User: The target is a NUMOD4 domain-containing protein from Clostridium botulinum: MNEIWKEIDGFRNIYYISNLGRVLSFKKIKNGKVMQGTIDKDGYMQVGLTNKKGKKFKKKIHRLVTKVFIPNPNNLPQVNHIDGNKLNNNINNL

The starting antibody Fv, numbered sequentially along each chain, is: VH: EVQLVQSGAEVKKPGESLKISCQAFGYTFTDYDIEWIRQMPGQGLEWIGLIRLVISGKNYNENFKGQATLSADKSSSTAYLQWSSLKASDTAMYFCAREIDGEERNDALDYWGQGTMVTVSS VL: DVVMTQTPLSLPVTPGEPASISCTSGQSLLDSDGDTDLHWYLQKPGQSPKLLIYKASNRASGVPDRFSGSGSGTDFTLKISRVEAEDVGVYFCSQTFYDPETFGQGTKLEIK

Co-folded model of the target and the binder:
């Protein structure tokens, strides 16, 4: 499966999300750096993002992948990890 | 020297599609974003979108979502703009442009192609 | 879309005299690093746009020092200290802070 990168809404040209569950930052790095992220209290992978105005956000990677790559016209609030591994945010597992 | 060379002028009918090429010379193609801008006759400039070539990442003007498609062929150092289902109101000069040099990303555009005039008439 | 408003839209200038072009952004363009994503371009007759000023006040490579940019937040100015015949064309300001990127309407500078 080829990795596809798409922009994260609200962070134009700063952060990209891939269909493999990776987040790439171009903040102060011209060719990009993959962000490692952290694990929240519930076991989900999250990343800290900073917008151009300096405001900081915590974003769940599984939510970023599904919002960008999987249509959700009914705006359902939850995403399921098919293999039960909350750290596996490949689109094939969501 | 850095240069962007676009494909030639086109005359189209409403409903037809368009594919414009933009070939880069004189630099490492994948190190710089390519942005696309159009200029309507007697009017200002409209941003269409950009392609971040290091990852082939794309960002589109929401006003043109579903109409414009950006792509690139890295082996020929060529970026492409495709436009589906043209309307007479899409008559414009279409430019590609490269982001300015720097150690960080910057959306200022220091090299522009010569433009591709697209005329859509019935 | 963030509206960029230029004034004047038409600017006849006597050679050797100064010129000033205003650009106003509908929303602040100041980023958290203190940069301002506001750029100026000149489109000479029959040519593609050329970058003059980036990030409000930085001259692009090869741009004469008679061109200067200033401003912060929402109000920006391009100044030409002494206009020359080669300066004729349409000047555009551009913001790249917000999606989509937007341009001012253009200011046509002419020699009178």

Advisor: All structures and outcomes here are computed predictions rather than laboratory measurements.

User: What happens in the first round, with VH I55D and VL F97Y?

Advisor: The pair ranks far worse, and the complex cannot be modelled reliably. In the starting design, our reference, VH I55 in CDR-H2 rests against target W5, Y16, L24 and F26, while VL F97 in CDR-L3 lies against target K52 and K53. Placing a charge on that hydrophobic patch is a plausible cause, though either replacement could contribute.

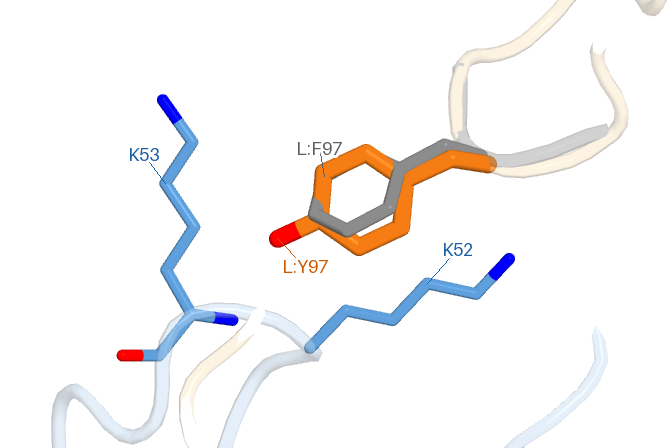
VL F97Y overlaid on the reference pose near target K52 and K53, with the old side chain gray, the new orange and the target blue. The close-ups each come from a single predicted structure, whose polar contacts are dashed; the description keeps to bonds found in a majority of the models.

User: What about VH R52Y with VH E103D?

Advisor: This also ranks far worse, with no dependable structure. VH R52 in CDR-H2 hydrogen-bonds to the target's N13 backbone and touches Y16 and F26; VH E103 in CDR-H3 only grazes target K30. A rigid ring may fit poorly where flexible arginine lies, but neither replacement is isolated.

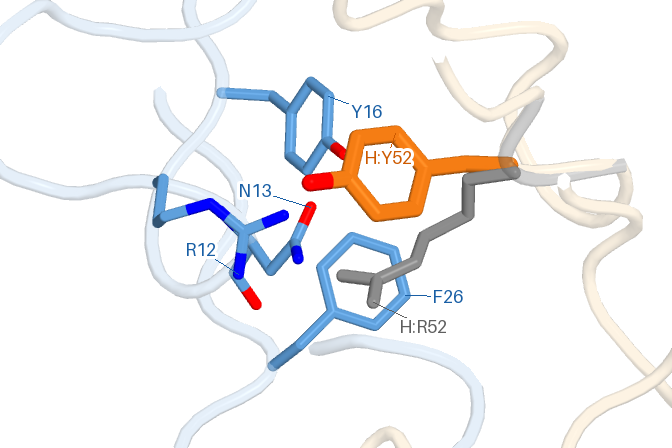
VH R52Y overlaid on the reference pose, with target R12, N13, Y16 and F26.

User: And VH G102Y alone?

Advisor: It ranks far worse, leaving the binding mode uncertain. This CDR-H3 glycine hydrogen-bonds through its backbone to target K30. Tyrosine may crowd the site or disfavor the loop's shape.

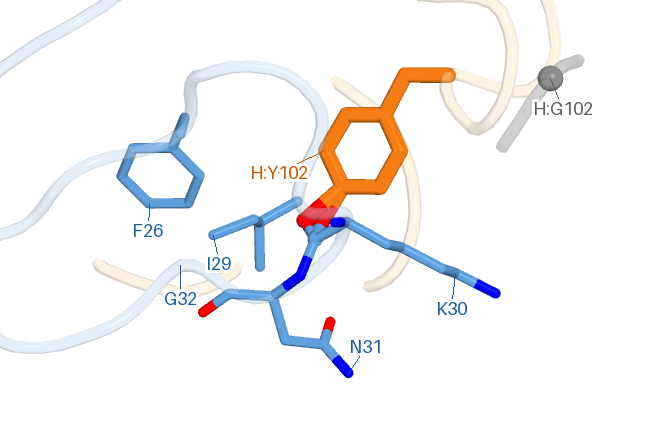
VH G102Y beside target F26 and I29 through G32.

User: How do VH Y32W and VH I100V fare?

Advisor: They rank worse. Both original residues, in CDR-H1 and CDR-H3 respectively, brush target K30. Tryptophan makes fuller contact, while valine has no consistent partner. VH R105 gains backbone bonds at target F26 and K28, but its bond to K30 and the VH E99 salt bridge to K30 disappear, perhaps outweighing the gains.

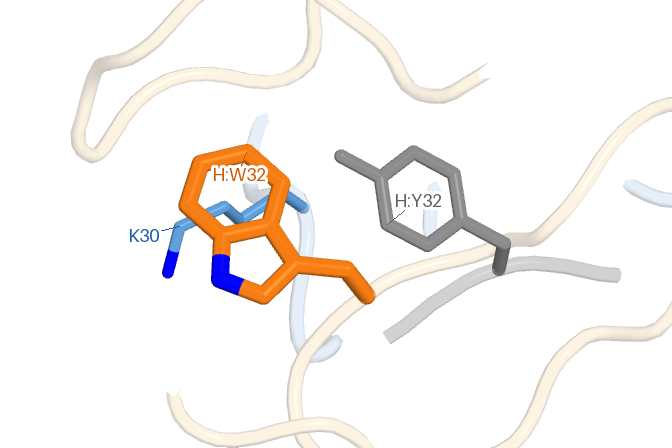
VH Y32W beside target K30.

User: What does VH D31E do?

Advisor: It ranks better and becomes the reference. In CDR-H1, aspartate only skims target K30 and N31, whereas the glutamate's backbone hydrogen-bonds to K30. VH R105 leaves K30 for the target's N13 and F26 backbones, and VH R52 adds a bond to N13. The benefit may lie in this rearrangement more than in the longer side chain.

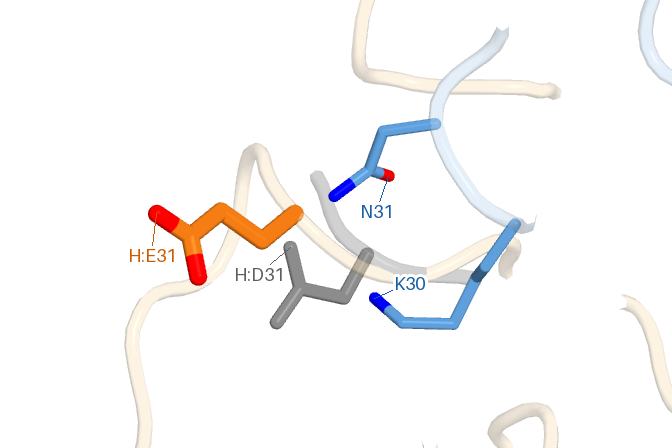
VH D31E beside target K30 and N31.

User: Next, VH I55V with VL D99L?

Advisor: Together they rank better, and both carry forward. The smaller valine gives up target L24 but keeps W5, Y16 and F26. In CDR-L3, leucine trades a salt bridge with target R12 for packing against R12 and N13. VH N59 gains a hydrogen bond to target E7, though VH E62 and E99 lose salt bridges. Nonpolar contact may suit the stem of R12, but neither replacement earns sole credit.

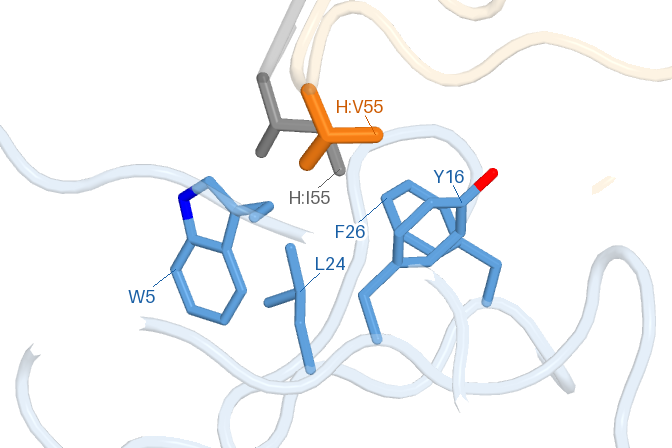
VH I55V with target W5, Y16, L24 and F26.

User: And VH V55L with VL D33W?

Advisor: That ranks far worse, without a trustworthy model. Leucine changes the branching against the target's aromatic patch, and tryptophan removes the CDR-L1 aspartate's salt bridge to target K28. Either could be responsible.

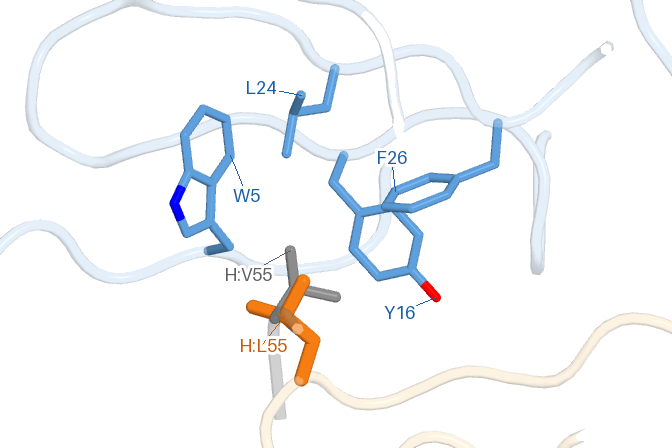
VH V55L with target W5, Y16, L24 and F26.

User: What about VH E103I and VH R105D, both in CDR-H3?

Advisor: The variant ranks far worse, and its placement is unresolved. In the reference, VH E103 pairs backbone to backbone with target K30, while VH R105 bonds to the target backbone at N13, F26 and K28. Aspartate cannot reproduce arginine's side-chain bonds, and isoleucine might also distort the loop.

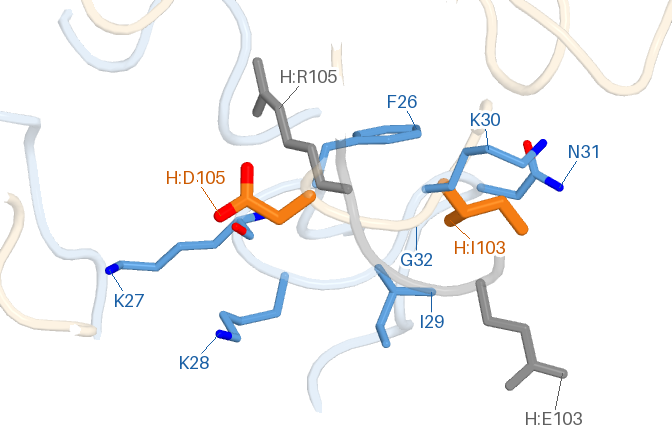
VH R105D and E103I overlaid on the reference pose, with target F26 through G32.

User: How about VH N59Y with VL D33N?

Advisor: These rank far worse. In CDR-H2, tyrosine touches target E7, R12 and N13 and bonds to Y16, but loses asparagine's hydrogen bonds to E7 and R12. Neutral VL N33 forfeits the target K28 salt bridge and just brushes K27. The added packing apparently cannot offset these polar losses.

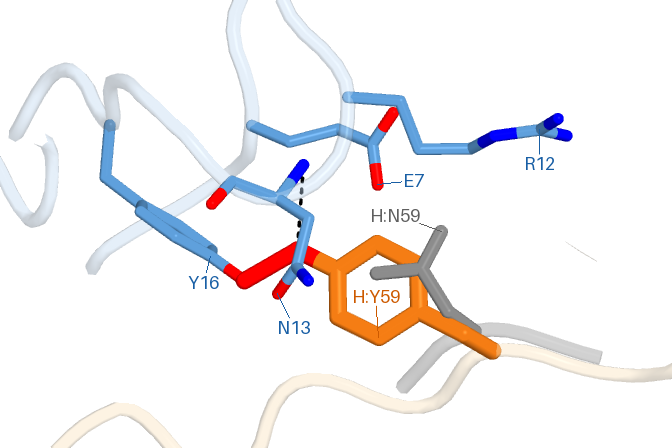
VH N59Y with target E7, R12, N13 and Y16.

User: And VH G57W with VH R105I?

Advisor: Again the design ranks far worse, with no reliable arrangement predicted. VH G57 in CDR-H2 sits at the edge of target Y16, where tryptophan may be too bulky. Isoleucine at VH 105 has no side-chain hydrogen-bond donors. Their effects cannot be separated.

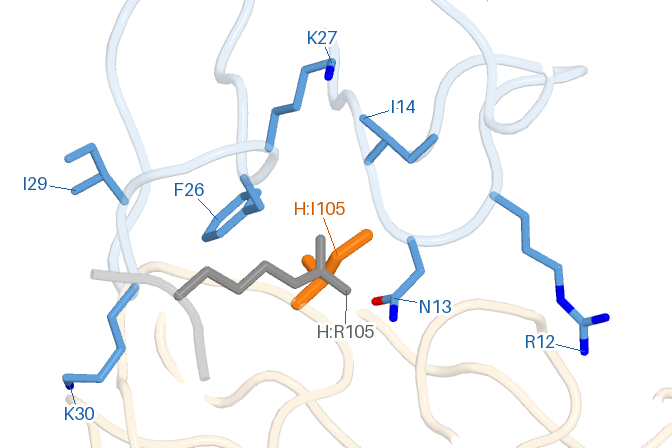
VH R105I overlaid on the reference pose, with target R12, N13, I14, F26, K27, I29 and K30.

User: What does VH R105D do by itself?

Advisor: Alone it ranks far worse, enough to leave the complex poorly defined. Although arginine sits near the like-charged target K52, its reach and its donors for backbone carbonyls seem to matter more. Aspartate offers neither.

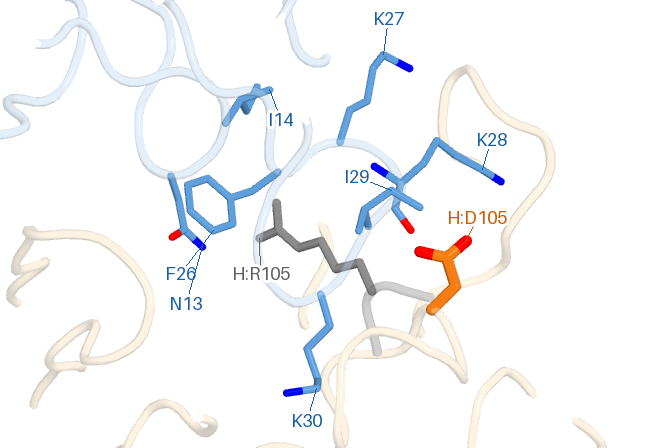
VH R105D overlaid on the reference pose, with target N13, I14 and F26 through K30.

User: What about VH R52K with VH E103K?

Advisor: This pair ranks better and is the new reference. VH K52 loses the bond to the target's N13 backbone but still hydrogen-bonds to N13, and lies against Y16 as well as F26. VH K103 keeps the backbone pairing with target K30 despite the reversed charge. VH L50 gains contact with target N13 as VL L99 loses it. The slimmer lysine may fit the aromatics well, though its contribution is not isolated.

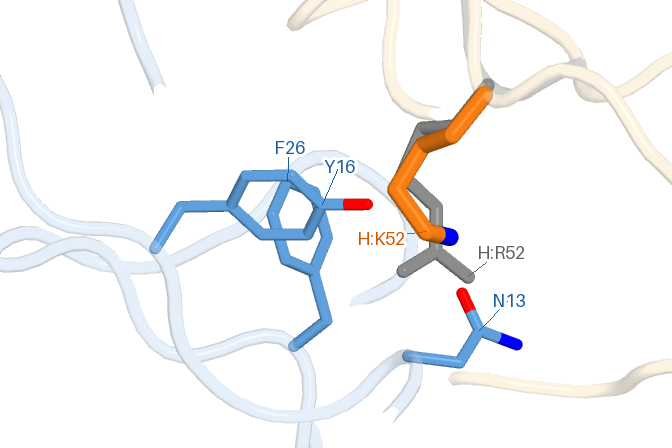
VH R52K with target N13, Y16 and F26.

User: And VH E31N?

Advisor: It ranks about the same, so glutamate stays. The backbone bond to target K30 persists, suggesting that the negative charge is dispensable.

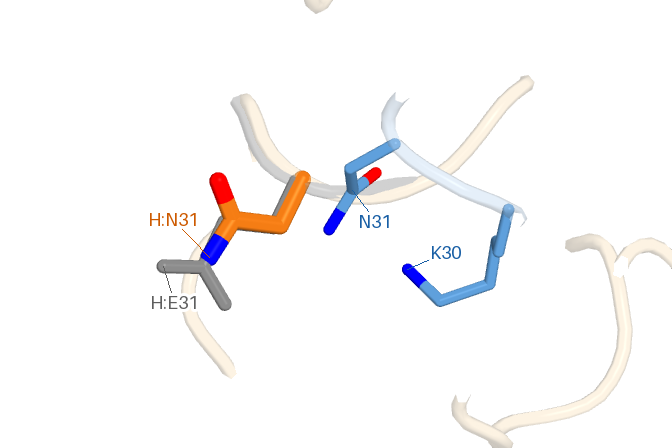
VH E31N beside target K30 and N31.

User: How does VH L50P fare?

Advisor: It ranks far worse and yields no convincing complex. Leucine at the start of CDR-H2 rests against target N13. Proline shortens that side chain and removes a backbone NH, possibly disturbing the strand that supports the loop.

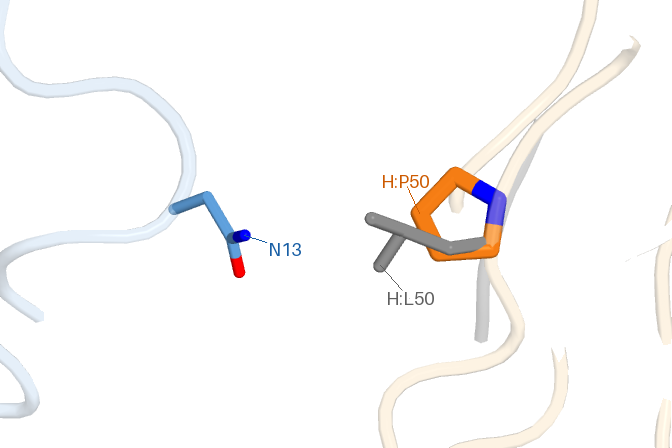
VH L50P overlaid on the reference pose, beside target N13.

User: What about VH G57S?

Advisor: The ranking is essentially unchanged, and glycine remains. Serine meets target Y16 more fully, so a small side chain seems to fit without adding much.

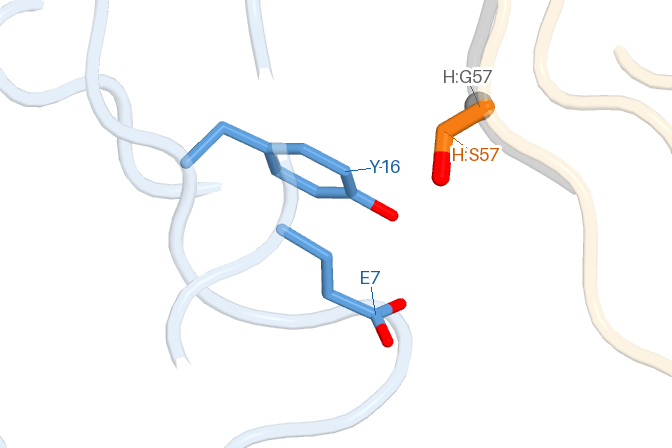
VH G57S with target E7 and Y16.

User: And VL L99Y?

Advisor: It ranks level with the reference, which keeps leucine. Tyrosine retains contact with target R12 and adds packing and a hydrogen bond at N13, while VL S32, D37 and T96 gain interactions with target K52. The contacts do not explain why this brings no advantage.

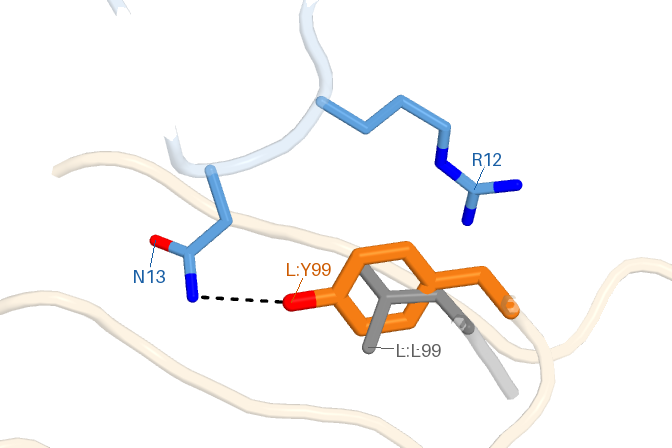
VL L99Y with target R12 and N13.

User: What happens on going back with VH E31D?

Advisor: It ranks about the same, and glutamate is retained. Aspartate now makes the same backbone bond to target K30, and VH R105 gains contact with target N13. Glutamate's earlier advantage therefore seems to depend on the surrounding sequence.

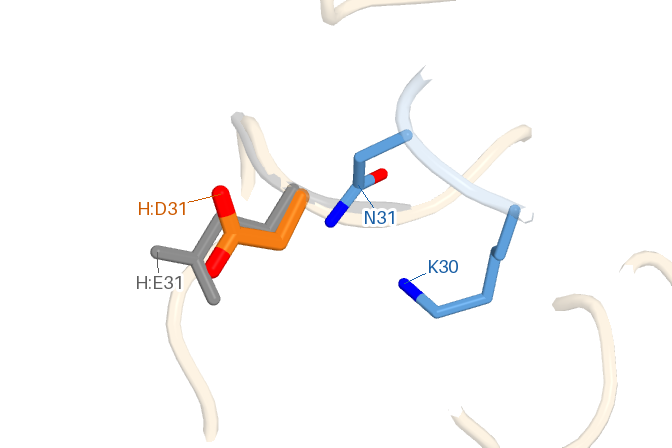
VH E31D beside target K30 and N31.

User: Which design is best overall, and what does this target want?

Advisor: The best carries VH D31E, R52K, I55V and E103K with VL D99L. It ranks far better than the start, and its interface is predicted with confidence.

Its sequence is: VH: EVQLVQSGAEVKKPGESLKISCQAFGYTFTEYDIEWIRQMPGQGLEWIGLIKLVVSGKNYNENFKGQATLSADKSSSTAYLQWSSLKASDTAMYFCAREIDGKERNDALDYWGQGTMVTVSS VL: DVVMTQTPLSLPVTPGEPASISCTSGQSLLDSDGDTDLHWYLQKPGQSPKLLIYKASNRASGVPDRFSGSGSGTDFTLKISRVEAEDVGVYFCSQTFYLPETFGQGTKLEIK

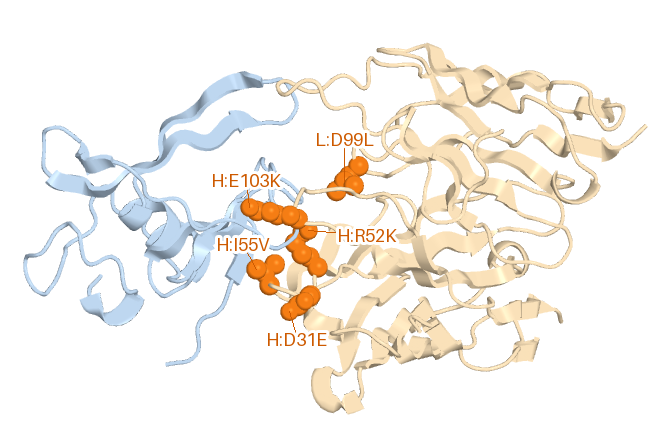
The whole final complex, with the target pale blue, the binder pale orange and the side chains that differ from the start as orange spheres.

The predictions favor a compact hydrophobic residue at VH 55 against target W5, Y16 and F26, with a long, flexible, positive side chain at VH 52 and leucine at VH 50 meeting target N13. They favor arginine at VH 105 for bonding to the target backbone, and glycine at VH 102. Target K30 is held through backbone bonds from VH 31 and 103, where the side chain has some freedom.

The best model also pairs VH N59 with target E7 and R12, VL D33 with target K27 and K28, and VL F97 with target K52. Leucine or tyrosine suits VL 99 against target R12.

The clearest replacements to avoid are VH G102Y, R105D and L50P, each of which ranks far worse alone. Charge at VH 55, large rings at VH 52, 57 or 59, and loss of the VL 33 acid also look unfavorable, though that evidence comes only from paired replacements.